# Designing a minibinder for an Actinomycetes HIT family protein

The target is a HIT family protein from Actinomycetes.

Target sequence: MDTRDRDNDCPFDAEAIRSSEFAGTDHFAAIYNVAPIVPGHSLVVPREHLTSLLDLDPSRQAGFFGFARHVTRFLLAEFSATGFDWIIQDGQDAGQTVCHLHLHVIPRWKGDLPEPGDWYTRLRLPLGETGNGPVDSRARTRLSEEKLQTVVTTLAGRIRAWAS

Starting minibinder: GKFEIDRAENVPSESAVLMLIFQAFLEVGVSLSAAREVFEEIMDELDESDDGDVVTVEENFENNDDVDIDMEFTASKDDDGEYKLRIEVEKN

Structure prediction before any mutation:
Amino acid sequence: MDTRDRDNDCPFDAEAIRSSEFAGTDHFAAIYNVAPIVPGHSLVVPREHLTSLLDLDPSRQAGFFGFARHVTRFLLAEFSATGFDWIIQDGQDAGQTVCHLHLHVIPRWKGDLPEPGDWYTRLRLPLGETGNGPVDSRARTRLSEEKLQTVVTTLAGRIRAWAS
Amino acid sequence: GKFEIDRAENVPSESAVLMLIFQAFLEVGVSLSAAREVFEEIMDELDESDDGDVVTVEENFENNDDVDIDMEFTASKDDDGEYKLRIEVEKN
């Protein structure tokens, strides 16, 4: 079963952000995706609960994208990636299912997916079960809490070393 | 004990092989520079082997928490350029 938390509860509350965050500023966090479509698939989010990019205070917009650029440069270096996608799905009709603004940062490599556009299809797959694929292999596997913490701890150490 | 990771996949490119290796190393807290070195070793051995031949690479690392990690990679490349990769990882 999936999670009923998709309905109205925001999964990016302060505790959830801190538990998945590998980098941040006072206003923004970079968190690792619990069901990444490729290694390094991360999210950049405001710590404040905002549903839409259009609700982000203009005084913070440069900081949001500046931080996202910083995180993106790190991920490309760390994962030896040669490209990236930035995606915001804003609004239900655009496919937004989590009511908290999040910018996907997806590292890319030549030949990483069967076709370059397959990131979209992969992103739309339903979340699967932790550590055990469903009978239908068309779901994204969740990292266990332990593996997610290992990933987050590793990336947190690496980005601090990279930035200094 | 039980393997921390036990995965086998058919993938269409060297980049996809590298991605699977990166994911495994990241999940057990070993550096991605080490992952790249293992990837290059696997590719070098495959280049020196005949199509369909299986190569095996075994490595031991300490992860970020000073835990010993034993890793075994089994790989082959077929006539069509498709790769098979099996990754087995055990924490000690």

All structures and changes in binding described here are computed predictions, not measurements.

## The two helices

How does Q23K/L32Y, with a change in each binder helix, compare with the starting design, our first template?

Prediction: The modelled interface deteriorates sharply. In the template, Q23 grazes target Y32, P39 and L143, while L32 rests against target E78 and F79. The mutant has no reliable docked position, so its contacts cannot be read and neither change can be singled out.

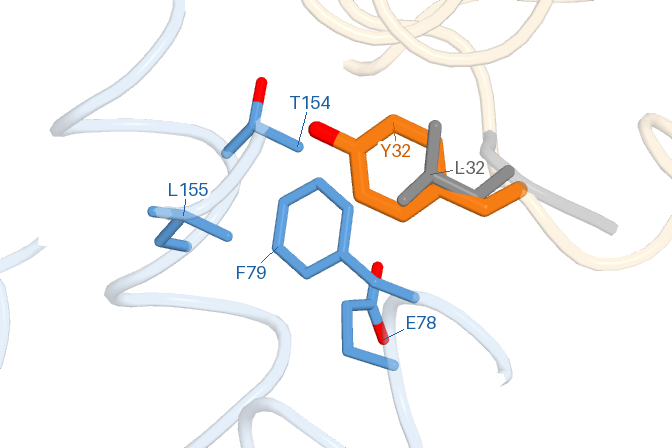
L32Y near target E78, F79, T154 and L155, with the old side chain gray, the new one orange and target residues blue. In every panel, a dashed line is a polar contact in that particular model; the text goes by what most predictions agree on, which may be fewer bonds.

What does F22I/L32H, again spanning both helices, do to the complex?

Prediction: It is predicted to destabilize it. F22 lies against target P39 and F79, but the smaller isoleucine reaches only F79. H32 hydrogen-bonds to target E78 and R158 yet gives up leucine's packing on F79, and binder E4 loses its hold on target K147. The new polar bonds apparently do not offset these losses.

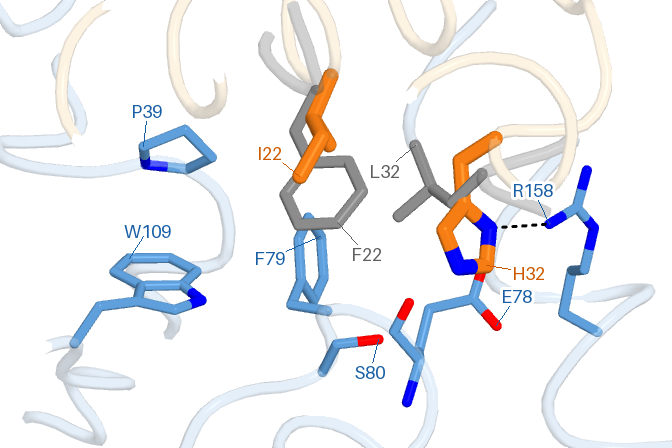
F22I/L32H with target P39, E78, F79 and R158.

What follows from S15E in the first helix?

Prediction: Predicted binding is weaker. Serine hydrogen-bonds to the backbone of target K110, whereas glutamate only packs against W109 and K110. Binder E4 also leaves target K147. A short hydroxyl side chain probably suits this loop better than a long acid, particularly with target D112 nearby.

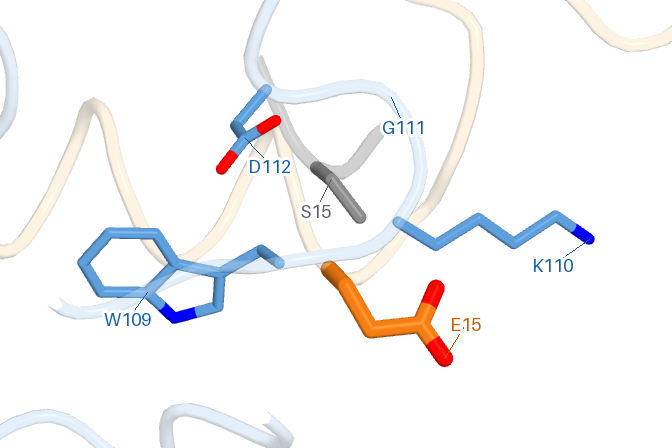
S15E beside target W109, K110, G111 and D112.

How does R36Q in the second helix fare?

Prediction: The modelled interface deteriorates. Arginine hydrogen-bonds to target S80, which the shorter, neutral glutamine hardly reaches. Elsewhere, binder K91 loses its salt bridge to target E146. Length or positive charge may matter at position 36, which lies near the acidic target E78.

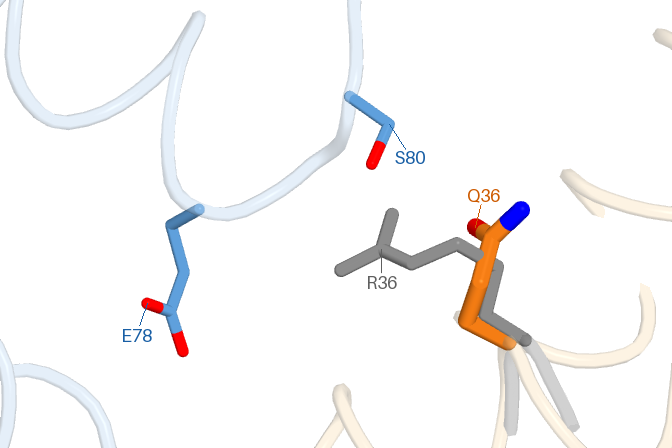
R36Q with target E78 and S80.

What happens with E27R/R36W, one change in each helix?

Prediction: Predicted binding is much weaker, and no dependable binding arrangement emerges. In the template, E27 packs on target L143 and forms a salt bridge with K147. Arginine would put like charges together there, and tryptophan replaces the side chain that bonds to target S80. Either change could be responsible.

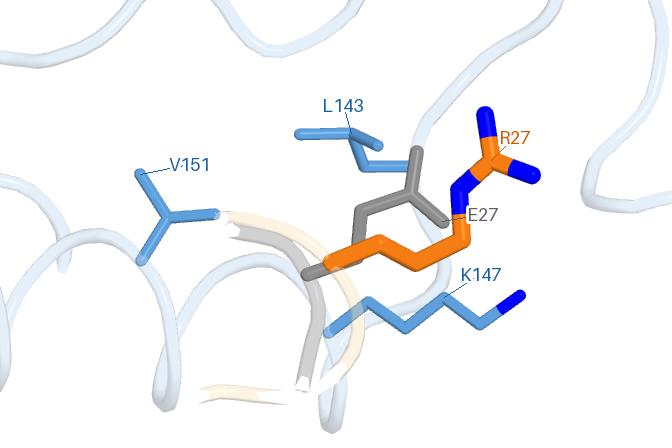
E27R laid onto the earlier design's pose, with target L143, K147 and V151.

What is the effect of R7W/L26F, in the first strand and first helix?

Prediction: The pair is predicted to destabilize the complex. W7 removes a positive charge near target K147 but finds no lasting contact. L26 nestles among target Y32, F79, V151, T154 and L155; phenylalanine keeps all but Y32, and the binder shifts. The ring may fit this largely nonpolar patch less well, although its effect is not isolated.

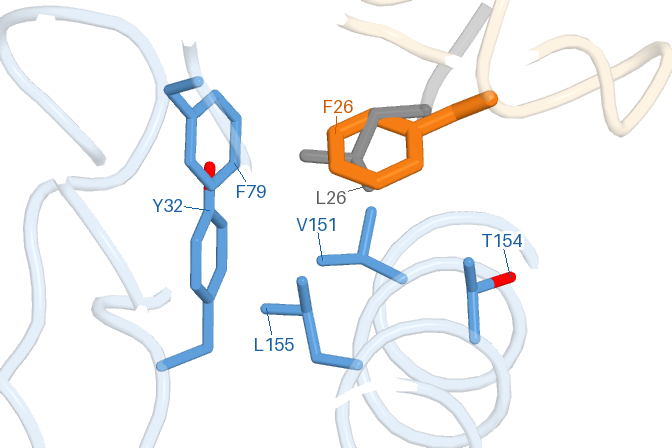
L26F among target Y32, F79, V151, T154 and L155.

Where does Q23S, in the first helix, leave the design?

Prediction: The modelled interface improves, and this mutant becomes the template. Glutamine only brushes target Y32, P39 and L143, and serine brushes just P39. No new bond explains the gain. Perhaps a smaller side chain lets the helix settle more easily.

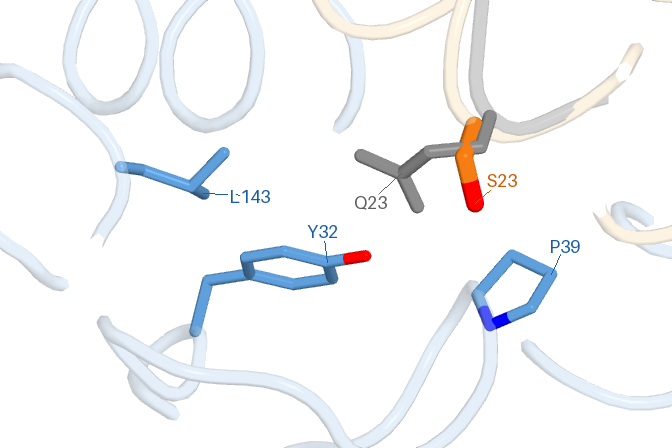
Q23S near target Y32, P39 and L143.

## Helices, strands and connecting loops

What comes of R36K/N64V, in the second helix and a loop?

Prediction: Predicted binding is stronger, so both changes enter the template. Lysine keeps arginine's positive charge and its hydrogen bond to target S80. Valine gives up asparagine's hydrogen bond to target T154 and only skims that residue, while binder L26 gains packing on target Y32 and L155. The credit cannot be divided, but the T154 bond appears dispensable.

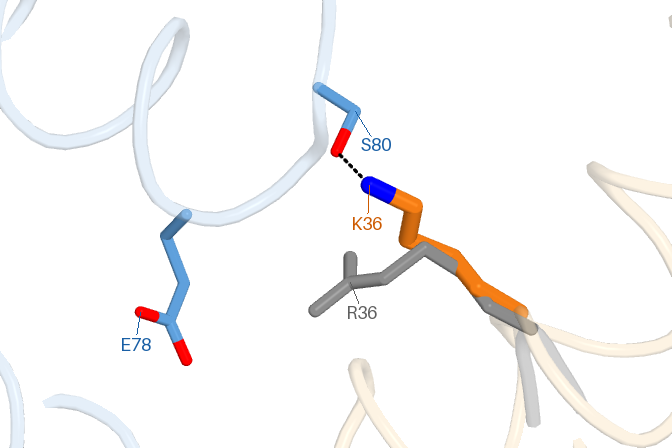
R36K with target E78 and S80.

How does the complex respond to I5P/L26Q, in the first strand and first helix?

Prediction: The modelled interface deteriorates, and the binder docks differently. Q26 hydrogen-bonds to target Y32 and packs on L143, but abandons leucine's contacts with F79, V151 and L155. P5 loses isoleucine's faint touch on target N132 and K147. Both a polar group at a greasy patch and a proline in a strand are plausible causes.

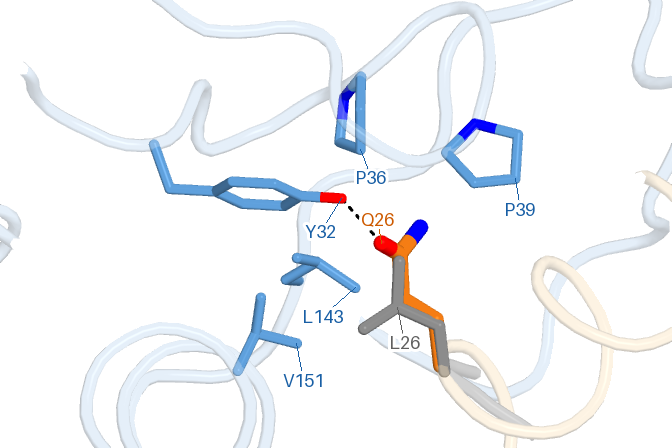
L26Q with the old binder laid onto the new pose, near target Y32, P39, L143 and V151.

What does F22Q do on its own in the first helix?

Prediction: Predicted binding is essentially unchanged, and the template stays. Glutamine retains phenylalanine's packing on target P39 and F79, loses W109, and adds a hydrogen bond to the F79 backbone. Binder K36 meanwhile loses its bond to target S80. Gains and losses seem to cancel, so an aromatic ring is not required here.

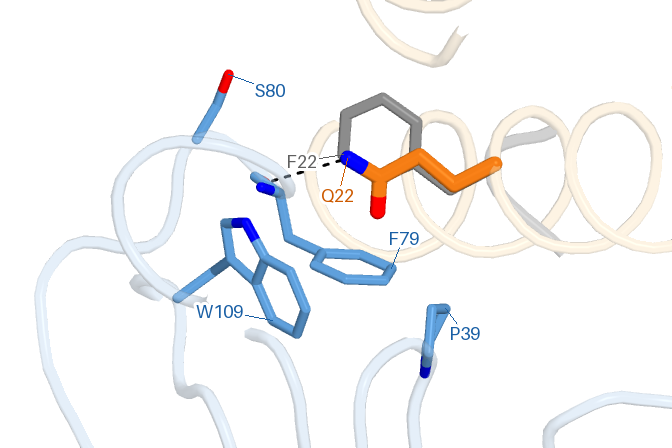
F22Q with target P39, F79, S80 and W109.

What results from E27F/V64A, in the first helix and a loop?

Prediction: The mutant is predicted to destabilize the complex severely, and the binder shifts. F27 still packs on target L143 and K147 and adds V151, but cannot form glutamate's salt bridge with K147. A64 loses valine's light contact with target T154. The missing charge pair is the likelier cause, though the changes are not separated.

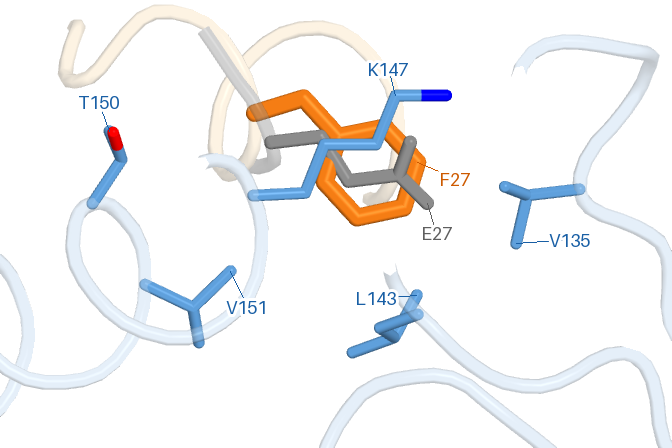
E27F near target L143, K147 and V151.

What happens when the helix changes are combined as F22Q/L32A?

Prediction: The modelled interface improves, and both changes are carried forward. Q22 again bonds to the backbone of target F79. Like leucine, A32 packs on target E78 and F79, but its backbone now also hydrogen-bonds to E78. The binder shifts, bringing its S31 against target R158 and its S33 backbone into bonding with E78. Since F22Q alone makes little difference, L32A probably drives the gain, at least alongside Q22, by letting the second helix approach more closely.

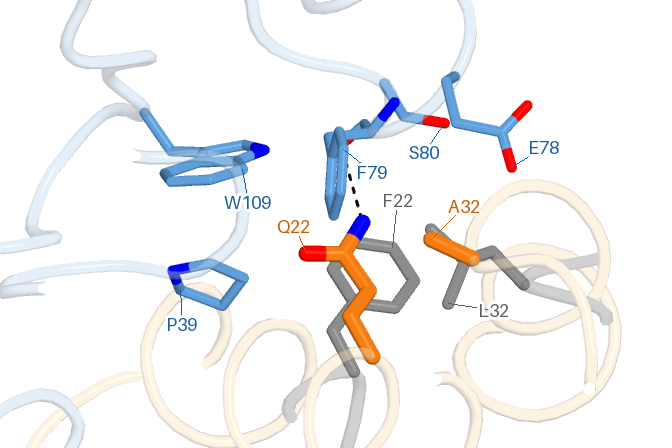
F22Q/L32A with target P39, E78, F79 and W109.

What is the outcome of L85A in the fourth strand?

Prediction: This change is predicted to stabilize the complex and joins the template. Neither leucine nor alanine has a steady contact with the target. Elsewhere, binder S15 gains packing on target W109 and a hydrogen bond to the G111 backbone. The effect is presumably indirect, perhaps through altered packing within the binder.

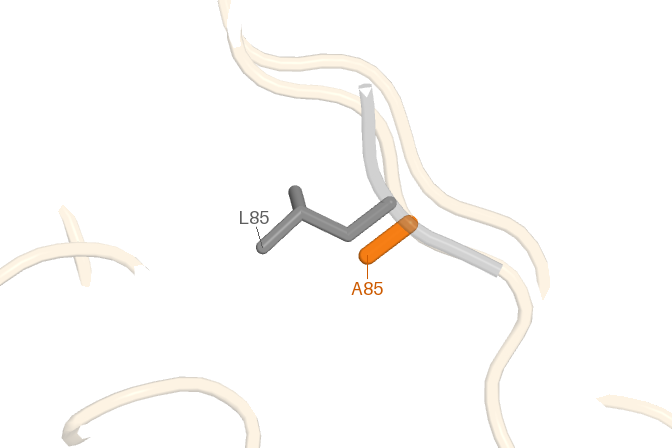
L85A, with no target residue close enough to be drawn.

How does M19F/V64S, in the first helix and a loop, compare?

Prediction: Predicted binding is weaker. F19 meets the same target residues as methionine: V38, P39, W109 and D112. However, binder S13 and S15 lose their bonds to the target G111 backbone, possibly because the rigid ring displaces them. S64 also trades valine's packing on target T153 for a slight touch on T154, so either change may contribute.

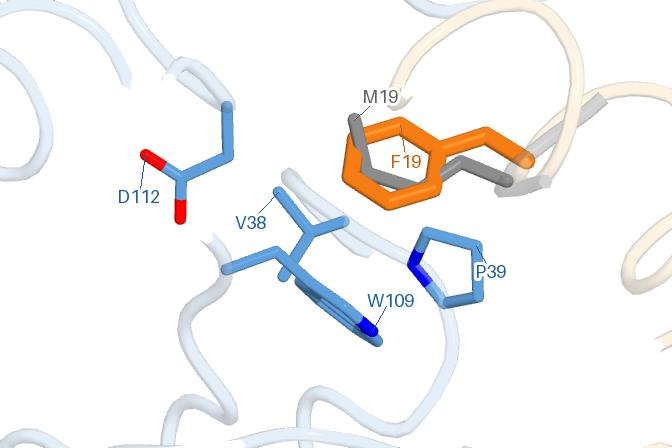
M19F against target V38, P39, W109 and D112.

## The helix faces and the turn between them

What does A32K do near the start of the second helix?

Prediction: The modelled interface deteriorates greatly. Lysine forms a salt bridge with target E78 and bonds to the A77 and E78 backbones, but loses alanine's packing on F79. The binder shifts, and its S15 loses contacts with target W109, G111 and D112. A long side chain seems to buy local bonds at the cost of the overall fit.

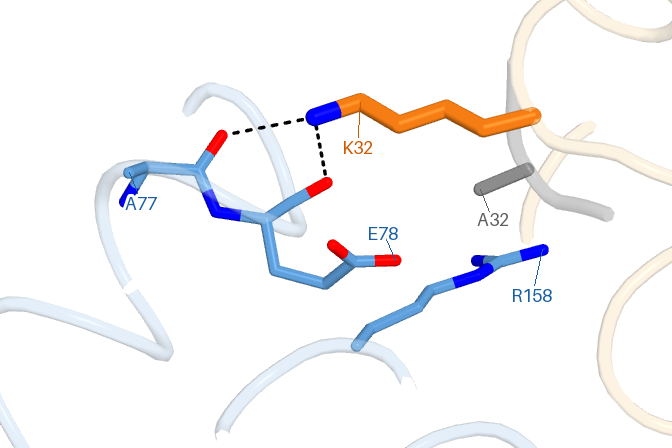
A32K with the old binder laid onto the new pose, near target A77, E78 and R158.

What follows from L18V/Q22E, both in the first helix?

Prediction: Predicted binding is far weaker. The shorter V18 loses leucine's contact with target W109. E22 still packs on target P39 and F79 but lacks the bond to the F79 backbone, probably because a carboxylate cannot donate a hydrogen bond as glutamine's amide can. Binder S15 also loses loop contacts. The share of each change is unknown.

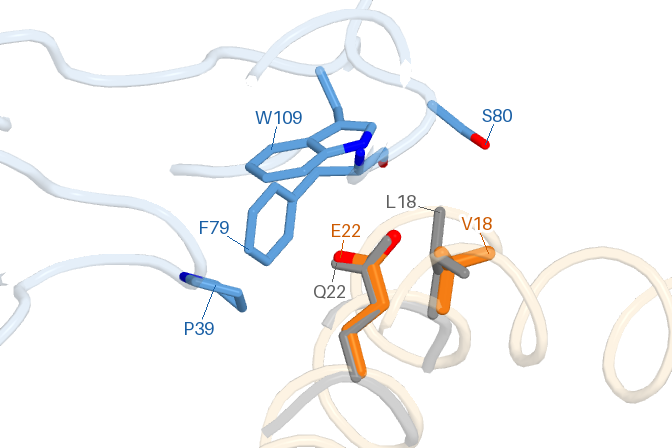
L18V/Q22E with target P39, F79, S80 and W109.

How does G29Q, in the turn between the helices, affect the complex?

Prediction: It is predicted to destabilize it considerably. Glycine lightly touches target T150 and T154. Glutamine packs on T150, but binder L26, E27 and V64 lose their packing on target L155, L143 and T153, respectively. The turn may need glycine's small size or its unusual backbone freedom.

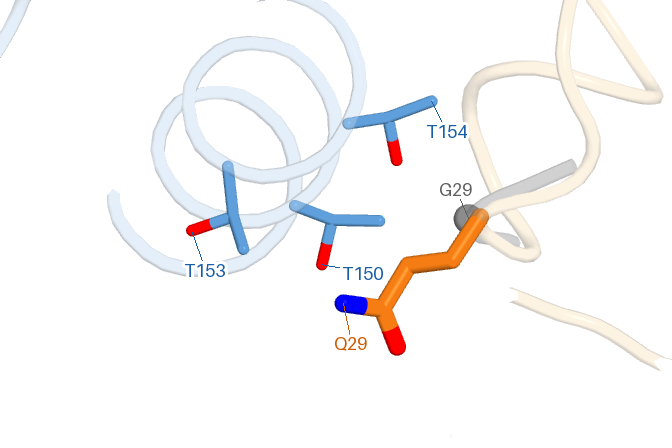
G29Q beside target T150, T153 and T154.

What is the effect of S33T in the second helix?

Prediction: The modelled interface is about as good as before, and the template keeps serine. Threonine preserves the backbone-to-backbone bond with target E78 and the hydrogen bond to R158. Other E78 contacts fade, while binder K36 gains packing on target S80. Either small hydroxyl residue appears to serve.

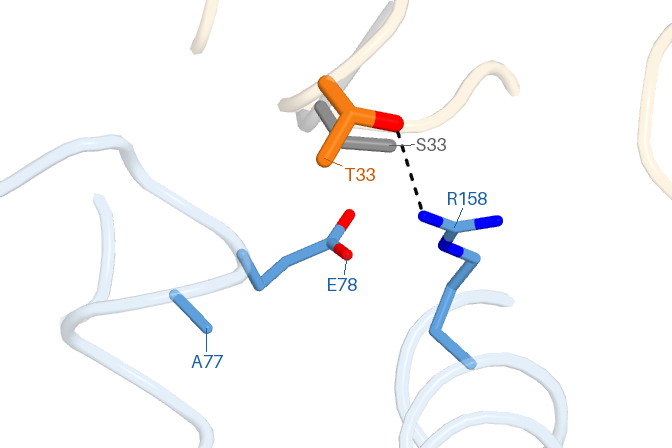
S33T with target A77, E78 and R158.

## The assembled interface

The best design carries F22Q/Q23S/L32A/R36K/N64V/L85A. Its predicted binding is much stronger than that of the starting design, and its interface is modelled with confidence.

Final sequence: GKFEIDRAENVPSESAVLMLIQSAFLEVGVSASAAKEVFEEIMDELDESDDGDVVTVEENFENVDDVDIDMEFTASKDDDGEYKARIEVEKN

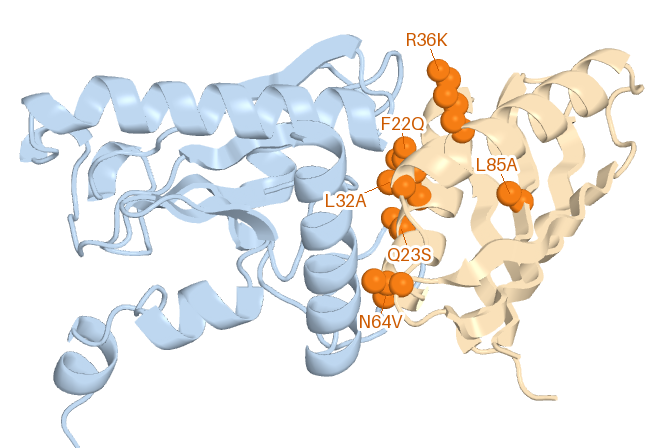
The final complex, with the target pale blue, the binder pale orange and side chains that differ from the start as orange spheres.

## What this target wants from a binder

The predictions favor a first helix with nonpolar anchors: L18 on target W109, M19 on target V38, P39 and W109, and L26 on target F79, V151 and L155. Polar residues complete this face. S13 and S15 bond to the backbone of the target's K110–D112 loop, Q22 bonds to the backbone of target F79, and E27 pairs with target K147.

The models also prefer small residues where the binder comes close: serine at 23, glycine at 29, alanine at 32, and serine or threonine at 33, the last two positions meeting target E78. Lysine or arginine is favored over glutamine at 36, although K36 has no steady contact in the final model. Valine at 64 rests on target T153, and alanine at 85 appears to help indirectly.

Single changes argue against glutamate at 15, glutamine at 29 and lysine at 32. Paired changes suggest, less firmly, avoiding an acid at 22, aromatic replacements at 19 and 26, a polar residue at 26, and loss of the acid at 27. A new hydrogen bond or salt bridge is not predicted to help when it costs the surrounding fit.